# Rebuilding a nanobody's grip on a DUF4157 domain protein

The target is a DUF4157 domain-containing protein from Candidatus Jorgensenbacteria, and the sequence shown may be only one domain of it. The binder is a nanobody, a single antibody domain that reaches its target mainly through three loops, CDR1, CDR2 and CDR3. Structures and binding outcomes alike are computed, not measured: a structure prediction model scores each modelled interface, and the calls on binding follow from that.

Target sequence: MGSRNMKKIAFVLNLPWSLAGLFYSLLMLPRNIKTDKLQFVMVLRVRRLWINEVVLRRRVRGFTLGNTILLSDVADNNTYDHEIVHVRQFMKEPFIFPLFYCFEFIKHGYQNSKYEKEAYQRTNE

Starting nanobody: DVQLVESGGGVVQPGGSLRLSCVASGYTSSPDYFGWYRQAPGKEREKVAHIGPSGLTLYADSAKGRFTISRDESKNTVYLQMNSLRPEDTAAYYCRALDLLYYANYWGQGTLVTVSS

Predicted starting complex, target first:
């Protein structure tokens, strides 16, 4: 049951979020778009994630929405690997993951979010 | 179901080189991480190297500068190029694959590397 077909279903169920990510990137002038069908991701490179940086009042190198990853010009391979963890989290709870993320953020904040802790841990393993 | 098959082990003289291969078979998508571990007789299994989704690599201190991990995503294959081999590199070498979506760890059965005169 851990087949490629199950990953395809999760990808399709996440399409509304993935397309929202694509359109969101258009506000920040994407420079490059790349798909990786084996990883089930679409990657858009933008010069700067300026909307995220204004909202969060800090530097932001990567952002994930559904199966779409946005990377700034200063993002590195460590940033990409971090965002891949978020794509997998989205795929575990297709379509509804943002609700789970929001509840976790409300209860524990960004620093103590189990989803952010997992992303940092896996990137350093 | 994913299966890992290692190859490339053997007997080599100190200073020699070997290239280990690990082929992941099955109809799963590409695993997120591949790694190489080794276990010498009477010792605990230790990480040698791993490679992530971006191609980012990490090496144990004992392997830095001598070993290189790489992957070919089109073939679901990971390699370990081992150069400047030493007798202390003698061990069974195991391939590991990690699929983050299912928290599935897959291990190969190992390939023996012997470095001796």
């Amino acid at each position: 049951m851990g087949s490629r077909n199950m990953k395809k279903i999760a990808f399709v169920l996440n399409l509304p979020w993935s397309l929202a990510g694509l359109f969101y990137s258009l506000l920040m002038l994407p420079r490059n778009i790349k798909t990786d069908k084996l990883q089930f991701v679409m990657v858009l490179r933008v010069r700067r994630l300026w909307i995220n940086e204004v909202v969060l009042r800090r530097r932001v190198r990567g952002f994930t929405l559904g199966n779409t990853i946005l990377l700034s010009d200063v993002a590195d391979n460590n940033t990409y690997d971090h965002e891949i963890v978020h794509v997998r989290q989205f795929m575990k709870e297709p379509f509804i993951f943002p609700l789970f993320y929001c509840f976790e953020f409300i209860k524990h904040g960004y620093q103590n979010s189990k989803y952010e802790k997992e992303a940092y841990q896996r990137t350093n393993e | 179901d994913v299966q890992l098959v290692e190859s490339g082990g053997g007997v080599v003289q100190p200073g020699g080189s070997l290239r280990l291969s690990c082929v992941a078979s099955g109809y799963t998508s590409s695993p997120d991480y591949f790694g190489w571990y080794r276990q010498a007789p009477g010792k605990e299994r230790e990480k040698v190297a791993h490679i992530g989704p971006s191609g980012l690599t990490l090496y144990a201190d004992s392997a830095k500068g001598r070993f290189t991990i790489s992957r070919d995503e089109s073939k679901n294959t990971v390699y370990l190029q081992m150069n400047s081999l030493r007798p202390e590199d003698t061990a069974a070498y195991y391939c590991r694959a990690l699929d983050l979506l299912y928290y599935a760890n897959y291990w190969g059965q190992g390939t023996l590397v012997t470095v001796s005169s």

Residues are numbered sequentially along each chain, not by an antibody scheme. In the starting model, the nanobody sits on a largely helical face of the target that is rich in positive charge. Binder Asp32 (CDR1) forms a salt bridge with target Arg88, and binder Asp99 (CDR3) forms one with target Lys7. Binder Leu100 and Leu101 lie along the helix carrying Val85, Arg88, Met91 and Lys92. On the other side, CDR2 places Pro53, Ser54 and Leu56 near target Asn77, Tyr80, Asp81 and Ile84.

Each round applies one or two substitutions to the running best, the strongest predicted binder so far. A variant replaces it only if it is predicted to bind more strongly; otherwise its substitutions are dropped.

## Round 1: p.Leu58Tyr

Leu58 is at the end of CDR2, at the rim of the interface, where it only grazes target Asn124 and Glu125. The substitution offers a larger aromatic ring with a hydroxyl group.

There is reason to expect that p.Leu58Tyr makes binding to the target neither stronger nor weaker. In the model Tyr58 has no steady contact with the target, although binder Leu101 now also touches Arg88. The likely reason is that a side chain with little contact to begin with has little to lose. The starting design remains the running best.

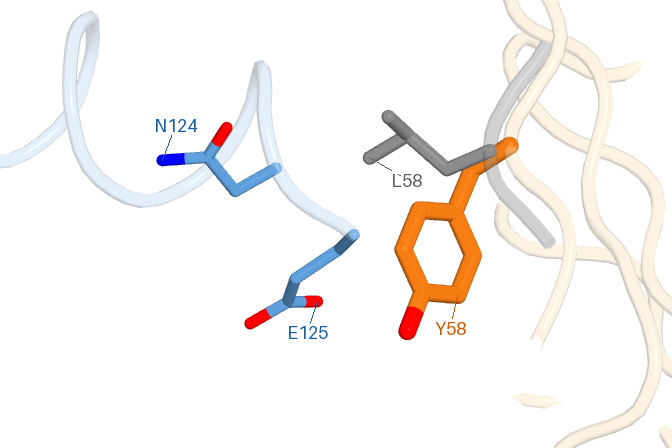
Close-up of p.Leu58Tyr near target Asn124 and Glu125, with the old side chain gray, the new one orange and the target's residues blue. Each close-up shows one of several predicted models, with close polar atoms joined by dashes; the text follows the consensus of the predictions, so the two can differ.

## Round 2: p.Asp32Tyr + p.Asp99Phe

Both substitutions replace an acid with an aromatic residue. Asp32 in CDR1 pairs with target Arg88, and Asp99 in CDR3 pairs with target Lys7, so both of these salt bridges are removed at once.

Predicted binding strength for the p.Asp32Tyr + p.Asp99Phe variant seems far lower than for the running best. The model no longer settles on a reliable placement, so there are no new contacts to read. A plausible cause is the charge: neither Tyr nor Phe can replace an acid opposite Arg or Lys. The round can't say which loss matters more. Both acids stay.

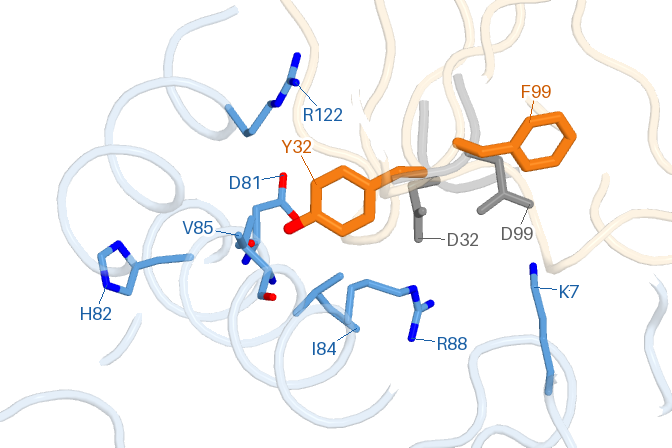
Close-up of p.Asp32Tyr + p.Asp99Phe, laid onto the earlier design's pose, with target Lys7, Asp81, His82, Ile84, Val85, Arg88 and Arg122.

## Round 3: p.Pro53Lys

Pro53 sits in CDR2, against target Asp81 and Ile84. Lys is longer, flexible and positively charged, and it could in principle be drawn to Asp81.

All told, the p.Pro53Lys variant is predicted to bind the target much more weakly. Again the model gives no dependable pose, so whether Lys53 would reach Asp81 is unknown. The change probably costs the compact, nonpolar surface that Pro offers Ile84. The starting design is still the running best.

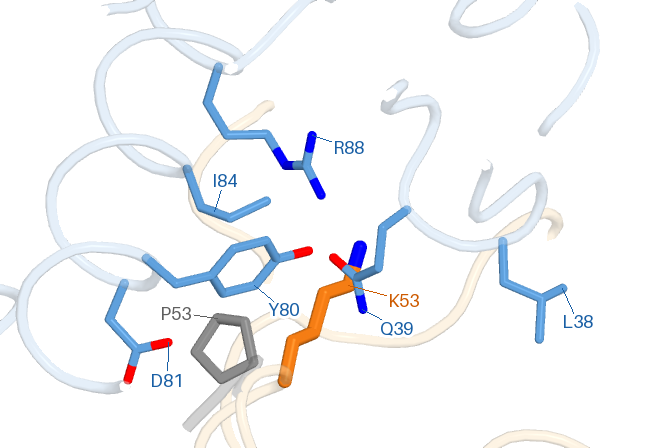
Close-up of p.Pro53Lys, laid onto the earlier design's pose, with target Leu38, Gln39, Tyr80, Asp81, Ile84 and Arg88.

## Round 4: p.Gly52Arg + p.Arg96Ser

Gly52 is in CDR2 and, having no side chain, only brushes target Asp81. Arg96 is at the start of CDR3 and has no steady contact with the target. One substitution adds a long, charged side chain near the target, while the other removes one away from it.

Predicted binding to the target after p.Gly52Arg + p.Arg96Ser: improved, tentatively. Arg52 now lies against Asp81 and Thr123, and it hydrogen-bonds to Asn78 and to the backbone of Thr123. Ser96 still touches nothing. Some older CDR2 contacts are lost, including Pro53 with Asp81 and Leu56 with Asn78. The new contacts suggest that Arg52 fills polar space that Gly left empty, though the pair was tested together. Both substitutions carry forward.

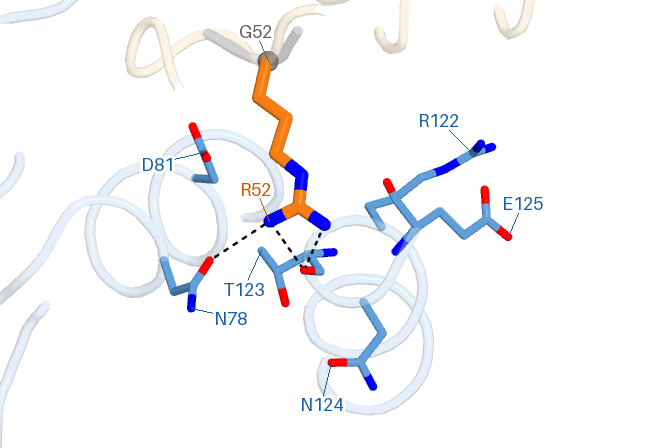
Close-up of p.Gly52Arg with target Asn78, Asp81, Arg122, Thr123, Asn124 and Glu125.

## Round 5: p.Leu100Tyr + p.Tyr102Glu

Both positions are in CDR3. Leu100 lies against target Val85, Arg88 and Arg122, and its backbone hydrogen-bonds to Lys92. In the running best, Tyr102 touches target Ser3 and Met6 and hydrogen-bonds to the backbone of Ser3.

Computationally, the binder carrying p.Leu100Tyr + p.Tyr102Glu bound unfavorably compared with the running best. Tyr100 keeps the side-chain contacts, but the backbone hydrogen bond to Lys92 is gone. Glu102 retains only a faint contact with Ser3. A charged acid is probably a poor match for nonpolar Met6, but the two changes can't be separated here. Neither is kept.

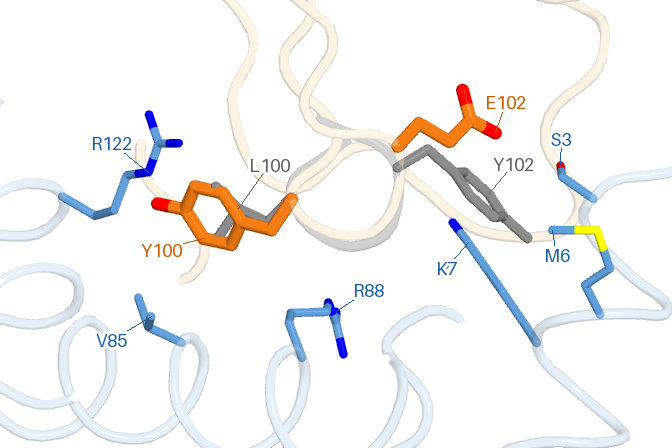
Close-up of p.Leu100Tyr + p.Tyr102Glu with target Ser3, Met6, Lys7, Val85, Arg88 and Arg122.

## Round 6: p.Tyr102Gln

This round changes position 102 alone. Tyr102 still touches target Ser3 and Met6 and hydrogen-bonds to the Ser3 backbone. Gln is polar like Glu but uncharged.

With p.Tyr102Gln, predicted binding weakens sharply. Gln102 just grazes Ser3 and no longer reaches Met6, and the hydrogen bond from the backbone of binder Pro53 to target Gln39 disappears as well. Since Gln has no charge, the loss of nonpolar surface beside Met6 is the likelier problem. Tyr102 stays.

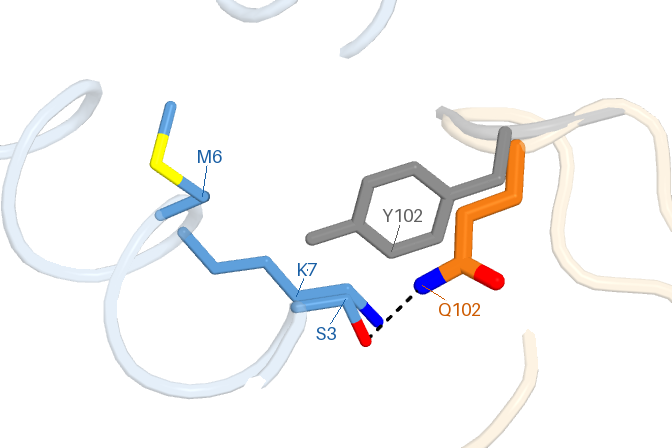
Close-up of p.Tyr102Gln with target Ser3, Met6 and Lys7.

## Round 7: p.Tyr27Phe + p.Ser54Asn

Tyr27, near CDR1, lightly touches target Ser3, and Phe would remove only its hydroxyl. Ser54 in CDR2 is far more engaged: it lies against target Asn77 and Tyr80 and hydrogen-bonds to Asp81 through both its backbone and its side chain. Asn is polar too, but larger.

There is reason to expect that p.Tyr27Phe + p.Ser54Asn makes binding to the target much weaker. The model finds no trustworthy arrangement for this variant. Position 54 had more contacts at stake, and the extra bulk of Asn may not fit there, but the pairing leaves that unproven. Both substitutions are dropped.

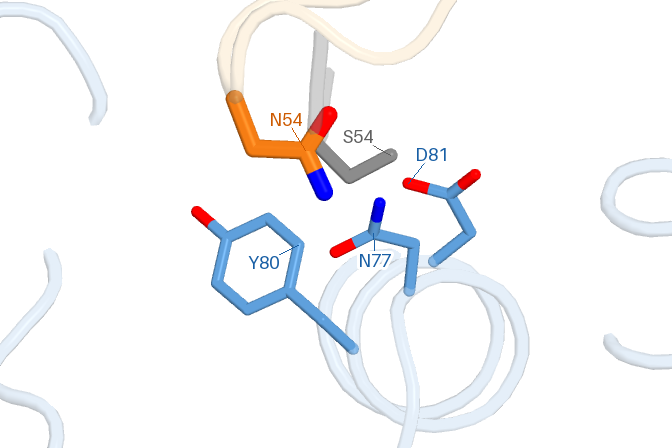
Close-up of p.Ser54Asn with target Asn77, Tyr80 and Asp81.

## Round 8: p.Thr28Asp + p.Tyr103Asp

Here both new residues are acids. Thr28 in CDR1 has only a glancing contact with target Arg4. Tyr103 in CDR3 lies against target Lys92 and Glu118 and hydrogen-bonds to both.

Predicted binding strength for the p.Thr28Asp + p.Tyr103Asp variant seems higher than for the running best. Asp28 touches Ser3 and hydrogen-bonds to it and to the backbone of Arg4. Asp103 forms a salt bridge with Lys92, though it also sits near Glu118, which carries the same charge. Binder Ser29 loses its hydrogen bond to Lys7. Added negative charge probably suits this positively charged surface, but the round doesn't divide the credit. Both acids join Arg52 and Ser96 in the running best.

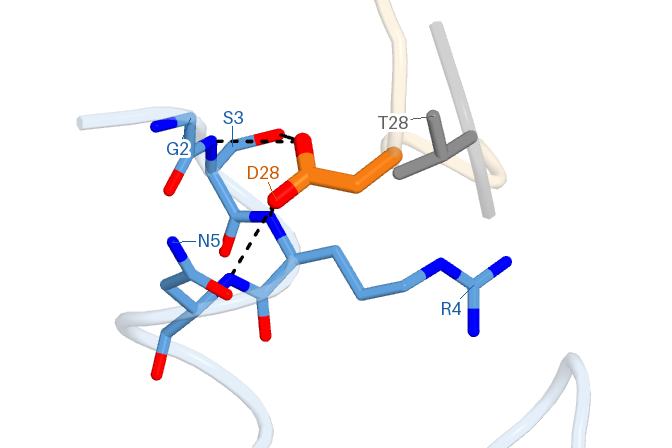
Close-up of p.Thr28Asp with target Gly2, Ser3, Arg4 and Asn5.

## Round 9: p.Leu56Thr + p.Leu100Phe

Leu56 in CDR2 lies against target Asn77. Leu100 in CDR3 still touches Val85, Arg88 and Arg122, with its backbone hydrogen-bonded to Lys92.

All told, the p.Leu56Thr + p.Leu100Phe variant is predicted to bind the target no differently. Thr56 replaces its nonpolar contact with a hydrogen bond to Asn77. Phe100 keeps every contact Leu100 had and adds Ile84. Nearby, Asp28 gains a salt bridge with Lys7. One reading is that each new side chain offers a fair substitute for the old one, although opposing effects could also cancel. The running best is unchanged.

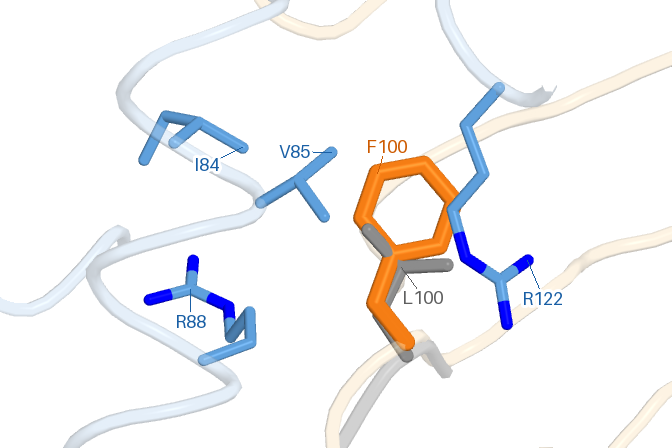
Close-up of p.Leu100Phe with target Ile84, Val85, Arg88 and Arg122.

## Round 10: p.Asp28Arg + p.Tyr33Gln

Position 28 switches from negative to positive. Asp28 hydrogen-bonds to target Ser3 and to the Arg4 backbone. Tyr33, also in CDR1, hydrogen-bonds to the backbone of target Arg122.

Predicted binding to the target after p.Asp28Arg + p.Tyr33Gln: unchanged, tentatively. Arg28 lies against Arg4 and hydrogen-bonds to it through its own backbone, while Gln33 has no steady contact. Simple charge attraction would not predict this, and the contacts don't explain it. The running best keeps Asp28 and Tyr33.

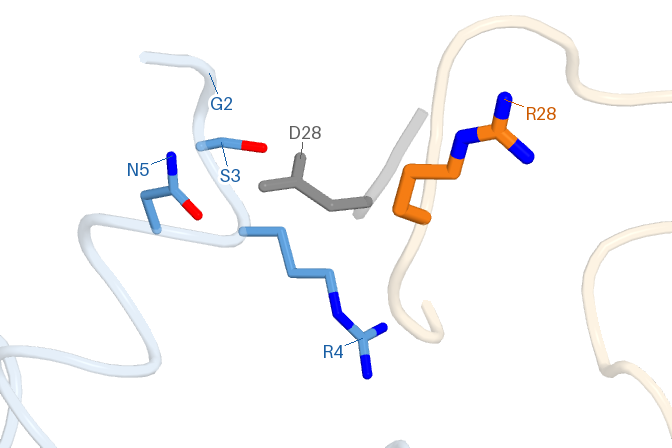
Close-up of p.Asp28Arg with target Gly2, Ser3, Arg4 and Asn5.

## Round 11: p.Ser96Arg

This substitution restores the starting residue at position 96, with the rest of the running best left in place. Ser96 has no steady contact with the target.

Computationally, the binder carrying p.Ser96Arg bound comparably to the running best. Arg96 doesn't touch the target either, and the surrounding contacts shift only in small ways: Tyr27 meets Arg4, Asp28 meets Lys7, and Arg52 moves off Thr123. The distance from the target probably explains the flat result. It also hints that Arg52 mattered more than Ser96 in round 4, though the background has changed since then. Ser96 stays.

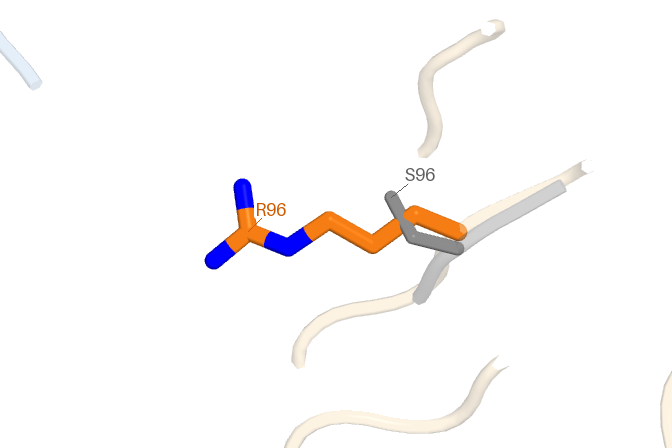
Close-up of p.Ser96Arg, with no target residue close enough to be drawn.

## Round 12: p.Tyr33Asn + p.Ser54Pro

Tyr33 hydrogen-bonds to the Arg122 backbone. Ser54 retains its contacts with target Asn77 and Tyr80 and its two kinds of hydrogen bond to Asp81. Pro has no side-chain hydroxyl, and its backbone has no N–H.

With p.Tyr33Asn + p.Ser54Pro, predicted binding weakens greatly, and the model doesn't commit to a pose. Pro54 can't reproduce Ser's side-chain hydrogen bond, which is a reasonable suspect, but Asn33 changed at the same time. Neither substitution is kept.

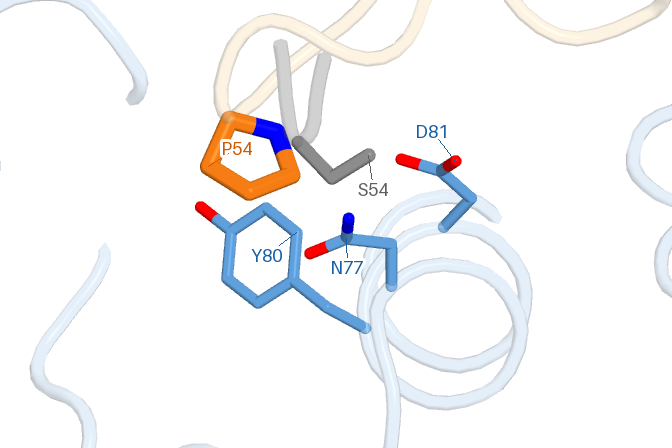
Close-up of p.Ser54Pro, laid onto the earlier design's pose, with target Asn77, Tyr80 and Asp81.

## Round 13: p.Ser30Met + p.His50Arg

Ser30 in CDR1 lies against target Leu38, and its backbone hydrogen-bonds to Lys7. His50 in CDR2 lightly touches target Glu125.

There is reason to expect that p.Ser30Met + p.His50Arg makes binding to the target neither stronger nor weaker. Met30 keeps both of Ser30's contacts, and Arg50 forms a salt bridge with Glu125. That extra charge pair brings no predicted gain, perhaps because it lies at the edge of the interface. The running best stands.

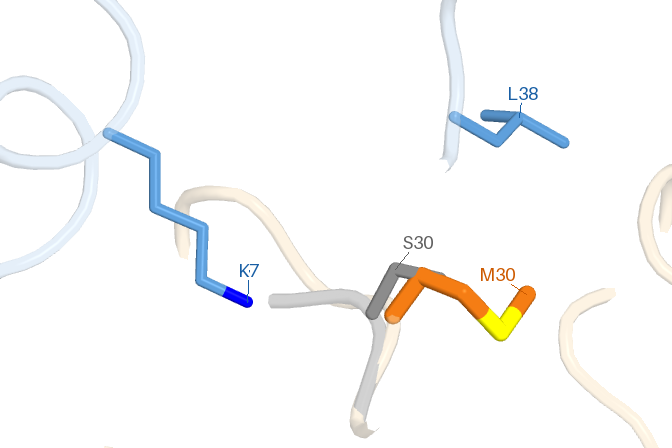
Close-up of p.Ser30Met with target Lys7 and Leu38.

## Round 14: p.Pro53Ile + p.Leu101Ala

Pro53 touches target Ile84, and its backbone hydrogen-bonds to Gln39. Leu101 in CDR3 spans target Lys7, Met91 and Lys92. Ile is nonpolar like Pro but shaped differently, while Ala is nonpolar but much smaller than Leu.

Predicted binding strength for the p.Pro53Ile + p.Leu101Ala variant seems lower than for the running best. Ile53 touches Gln39, Tyr80 and Ile84 but loses the backbone hydrogen bond. Ala101 reaches only Met91. The smaller nonpolar surface at 101 is a likely contributor, though its share can't be isolated. Pro53 and Leu101 remain.

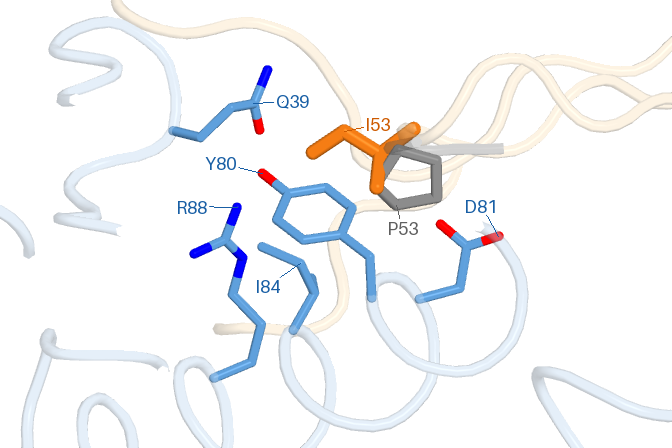
Close-up of p.Pro53Ile with target Gln39, Tyr80, Asp81, Ile84 and Arg88.

## Round 15: p.Asp28Gln + p.Ser54His

Asp28 hydrogen-bonds to target Ser3 and the Arg4 backbone. Ser54 again brings its contacts with Asn77, Tyr80 and Asp81. Gln removes the charge at 28, and His puts a bulky ring at 54.

All told, the p.Asp28Gln + p.Ser54His variant is predicted to bind the target far more weakly, without a pose the model trusts. The size of His may be the trouble at a position where small Ser is so closely engaged, but Gln28 can't be ruled out. Both substitutions are discarded.

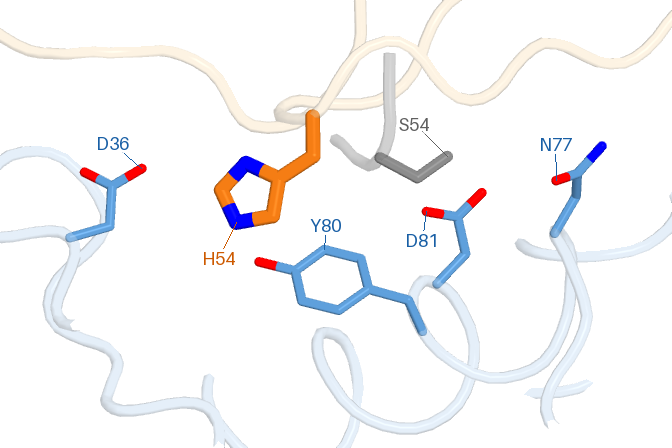
Close-up of p.Ser54His with target Asp36, Asn77, Tyr80 and Asp81.

## Round 16: p.Tyr102Leu

Position 102 changes alone once more. Tyr102 touches target Ser3 and Met6 and hydrogen-bonds to the Ser3 backbone. Leu gives up the ring and the hydroxyl but stays nonpolar.

Predicted binding to the target after p.Tyr102Leu: improved, tentatively. Leu102 touches only Met6, while neighboring Ser29 gains hydrogen bonds to Ser3 and Lys7 and a contact with Arg4. A compact nonpolar side chain probably suits Met6, which also fits the poor showing of Gln here. Leu102 joins the running best.

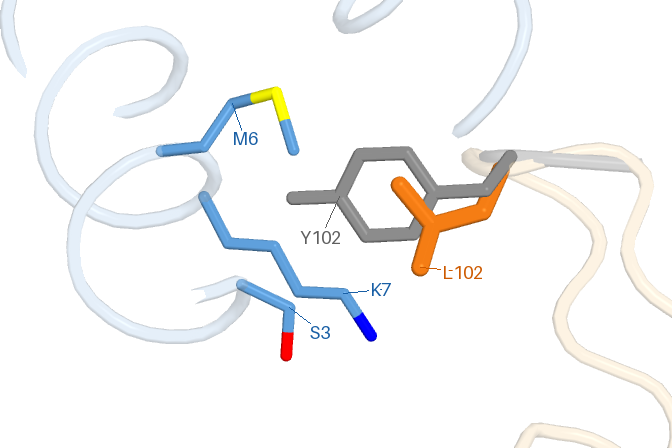
Close-up of p.Tyr102Leu with target Ser3, Met6 and Lys7.

## Round 17: p.Asp28Thr + p.Leu102Gly

Asp28 returns to the starting Thr, and Leu102 loses its side chain. In the running best, Asp28 touches Gly2 and Arg4 and hydrogen-bonds to Ser3 and to the backbones of Ser3 and Arg4. Leu102 lies against Met6.

Computationally, the binder carrying p.Asp28Thr + p.Leu102Gly bound unfavorably compared with the running best. Thr28 only skims Arg4, Gly102 touches nothing steadily, and Ser29 loses its hydrogen bond to Ser3. A new salt bridge between Asp103 and Arg122 doesn't make up for this in the prediction. Lost contact at both positions is the likely reason, in unknown proportions. Asp28 and Leu102 stay.

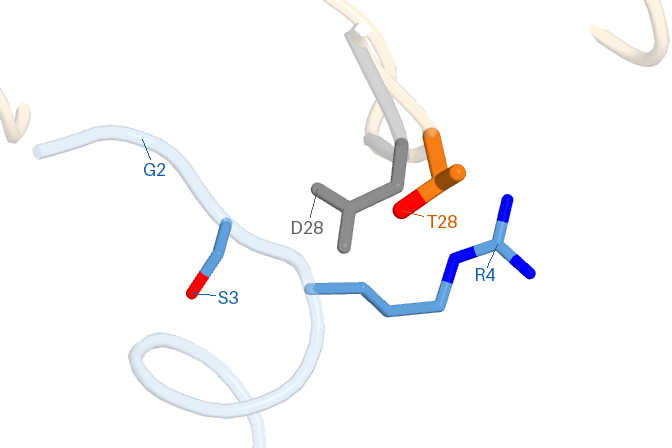
Close-up of p.Asp28Thr with target Gly2, Ser3 and Arg4.

## Round 18: p.Ser30Asp + p.Leu58Asn

The backbone of Ser30 hydrogen-bonds to target Lys7, and Leu58 has no steady contact. Asp30 would place an acid near Lys7, and Asn58 a small polar group at the rim.

With p.Ser30Asp + p.Leu58Asn, predicted binding weakens. Asp30 has only slight contact with Lys7 and Leu38, and the backbone hydrogen bond is lost. So are those from Ser29 to Ser3 and from the Pro53 backbone to Gln39. Arg52 gains a salt bridge with Asp81, and Asn58 faintly touches Glu125. The lost hydrogen bonds may outweigh these gains, but the pair can't be untangled.

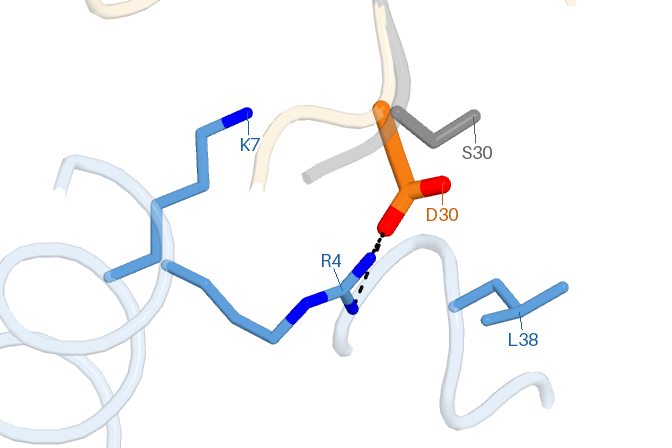
Close-up of p.Ser30Asp with target Arg4, Lys7 and Leu38.

## The final design

The overall best is the round 16 design, which carries p.Thr28Asp, p.Gly52Arg, p.Arg96Ser, p.Tyr102Leu and p.Tyr103Asp. It is predicted to bind far more strongly than the starting design, with a confidently modelled interface. Whether it binds in reality is unknown.

Final nanobody: DVQLVESGGGVVQPGGSLRLSCVASGYDSSPDYFGWYRQAPGKEREKVAHIRPSGLTLYADSAKGRFTISRDESKNTVYLQMNSLRPEDTAAYYCSALDLLLDANYWGQGTLVTVSS

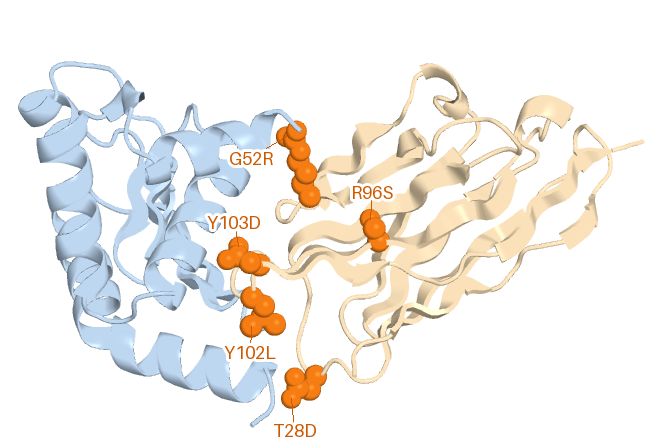
The whole final complex, with the target pale blue, the binder pale orange and the side chains that differ from the start shown as orange spheres.

## What this target wants from a binder

The predictions favor acids facing the target's positive patch. Asp32 opposite Arg88 and Asp99 opposite Lys7 are best kept, since replacing both with aromatics was predicted to be very costly. Asp28 and Asp103 arrived together in a stronger variant, so their separate worth is open. Arg28 was tolerated alongside another change, so position 28 doesn't strictly need an acid.

CDR3 also needs nonpolar side chains. At 102, beside Met6, Leu is favored over Tyr, and Gln is one to avoid; Glu and Gly also fared poorly, though in company. Position 100 seems to accept Leu or Phe, while 101 probably wants more bulk than Ala.

In CDR2, the predictions favor Pro at 53 and clearly disfavor Lys. Ser54 looks best left alone: Asn, Pro and His all coincided with a severe predicted loss, each time beside a second change. Arg at 52 is a promising way to reach Asn78, Asp81 and Thr123.

Positions 58 and 96 offer little leverage, as single changes there left predicted binding level. The broader lesson is to match side chains to their surroundings: acids near Lys7, Arg88 and Lys92, nonpolar groups near Met6 and Ile84, and a small hydroxyl residue beside Asp81. A new salt bridge is no guarantee of a gain, as Arg50 showed.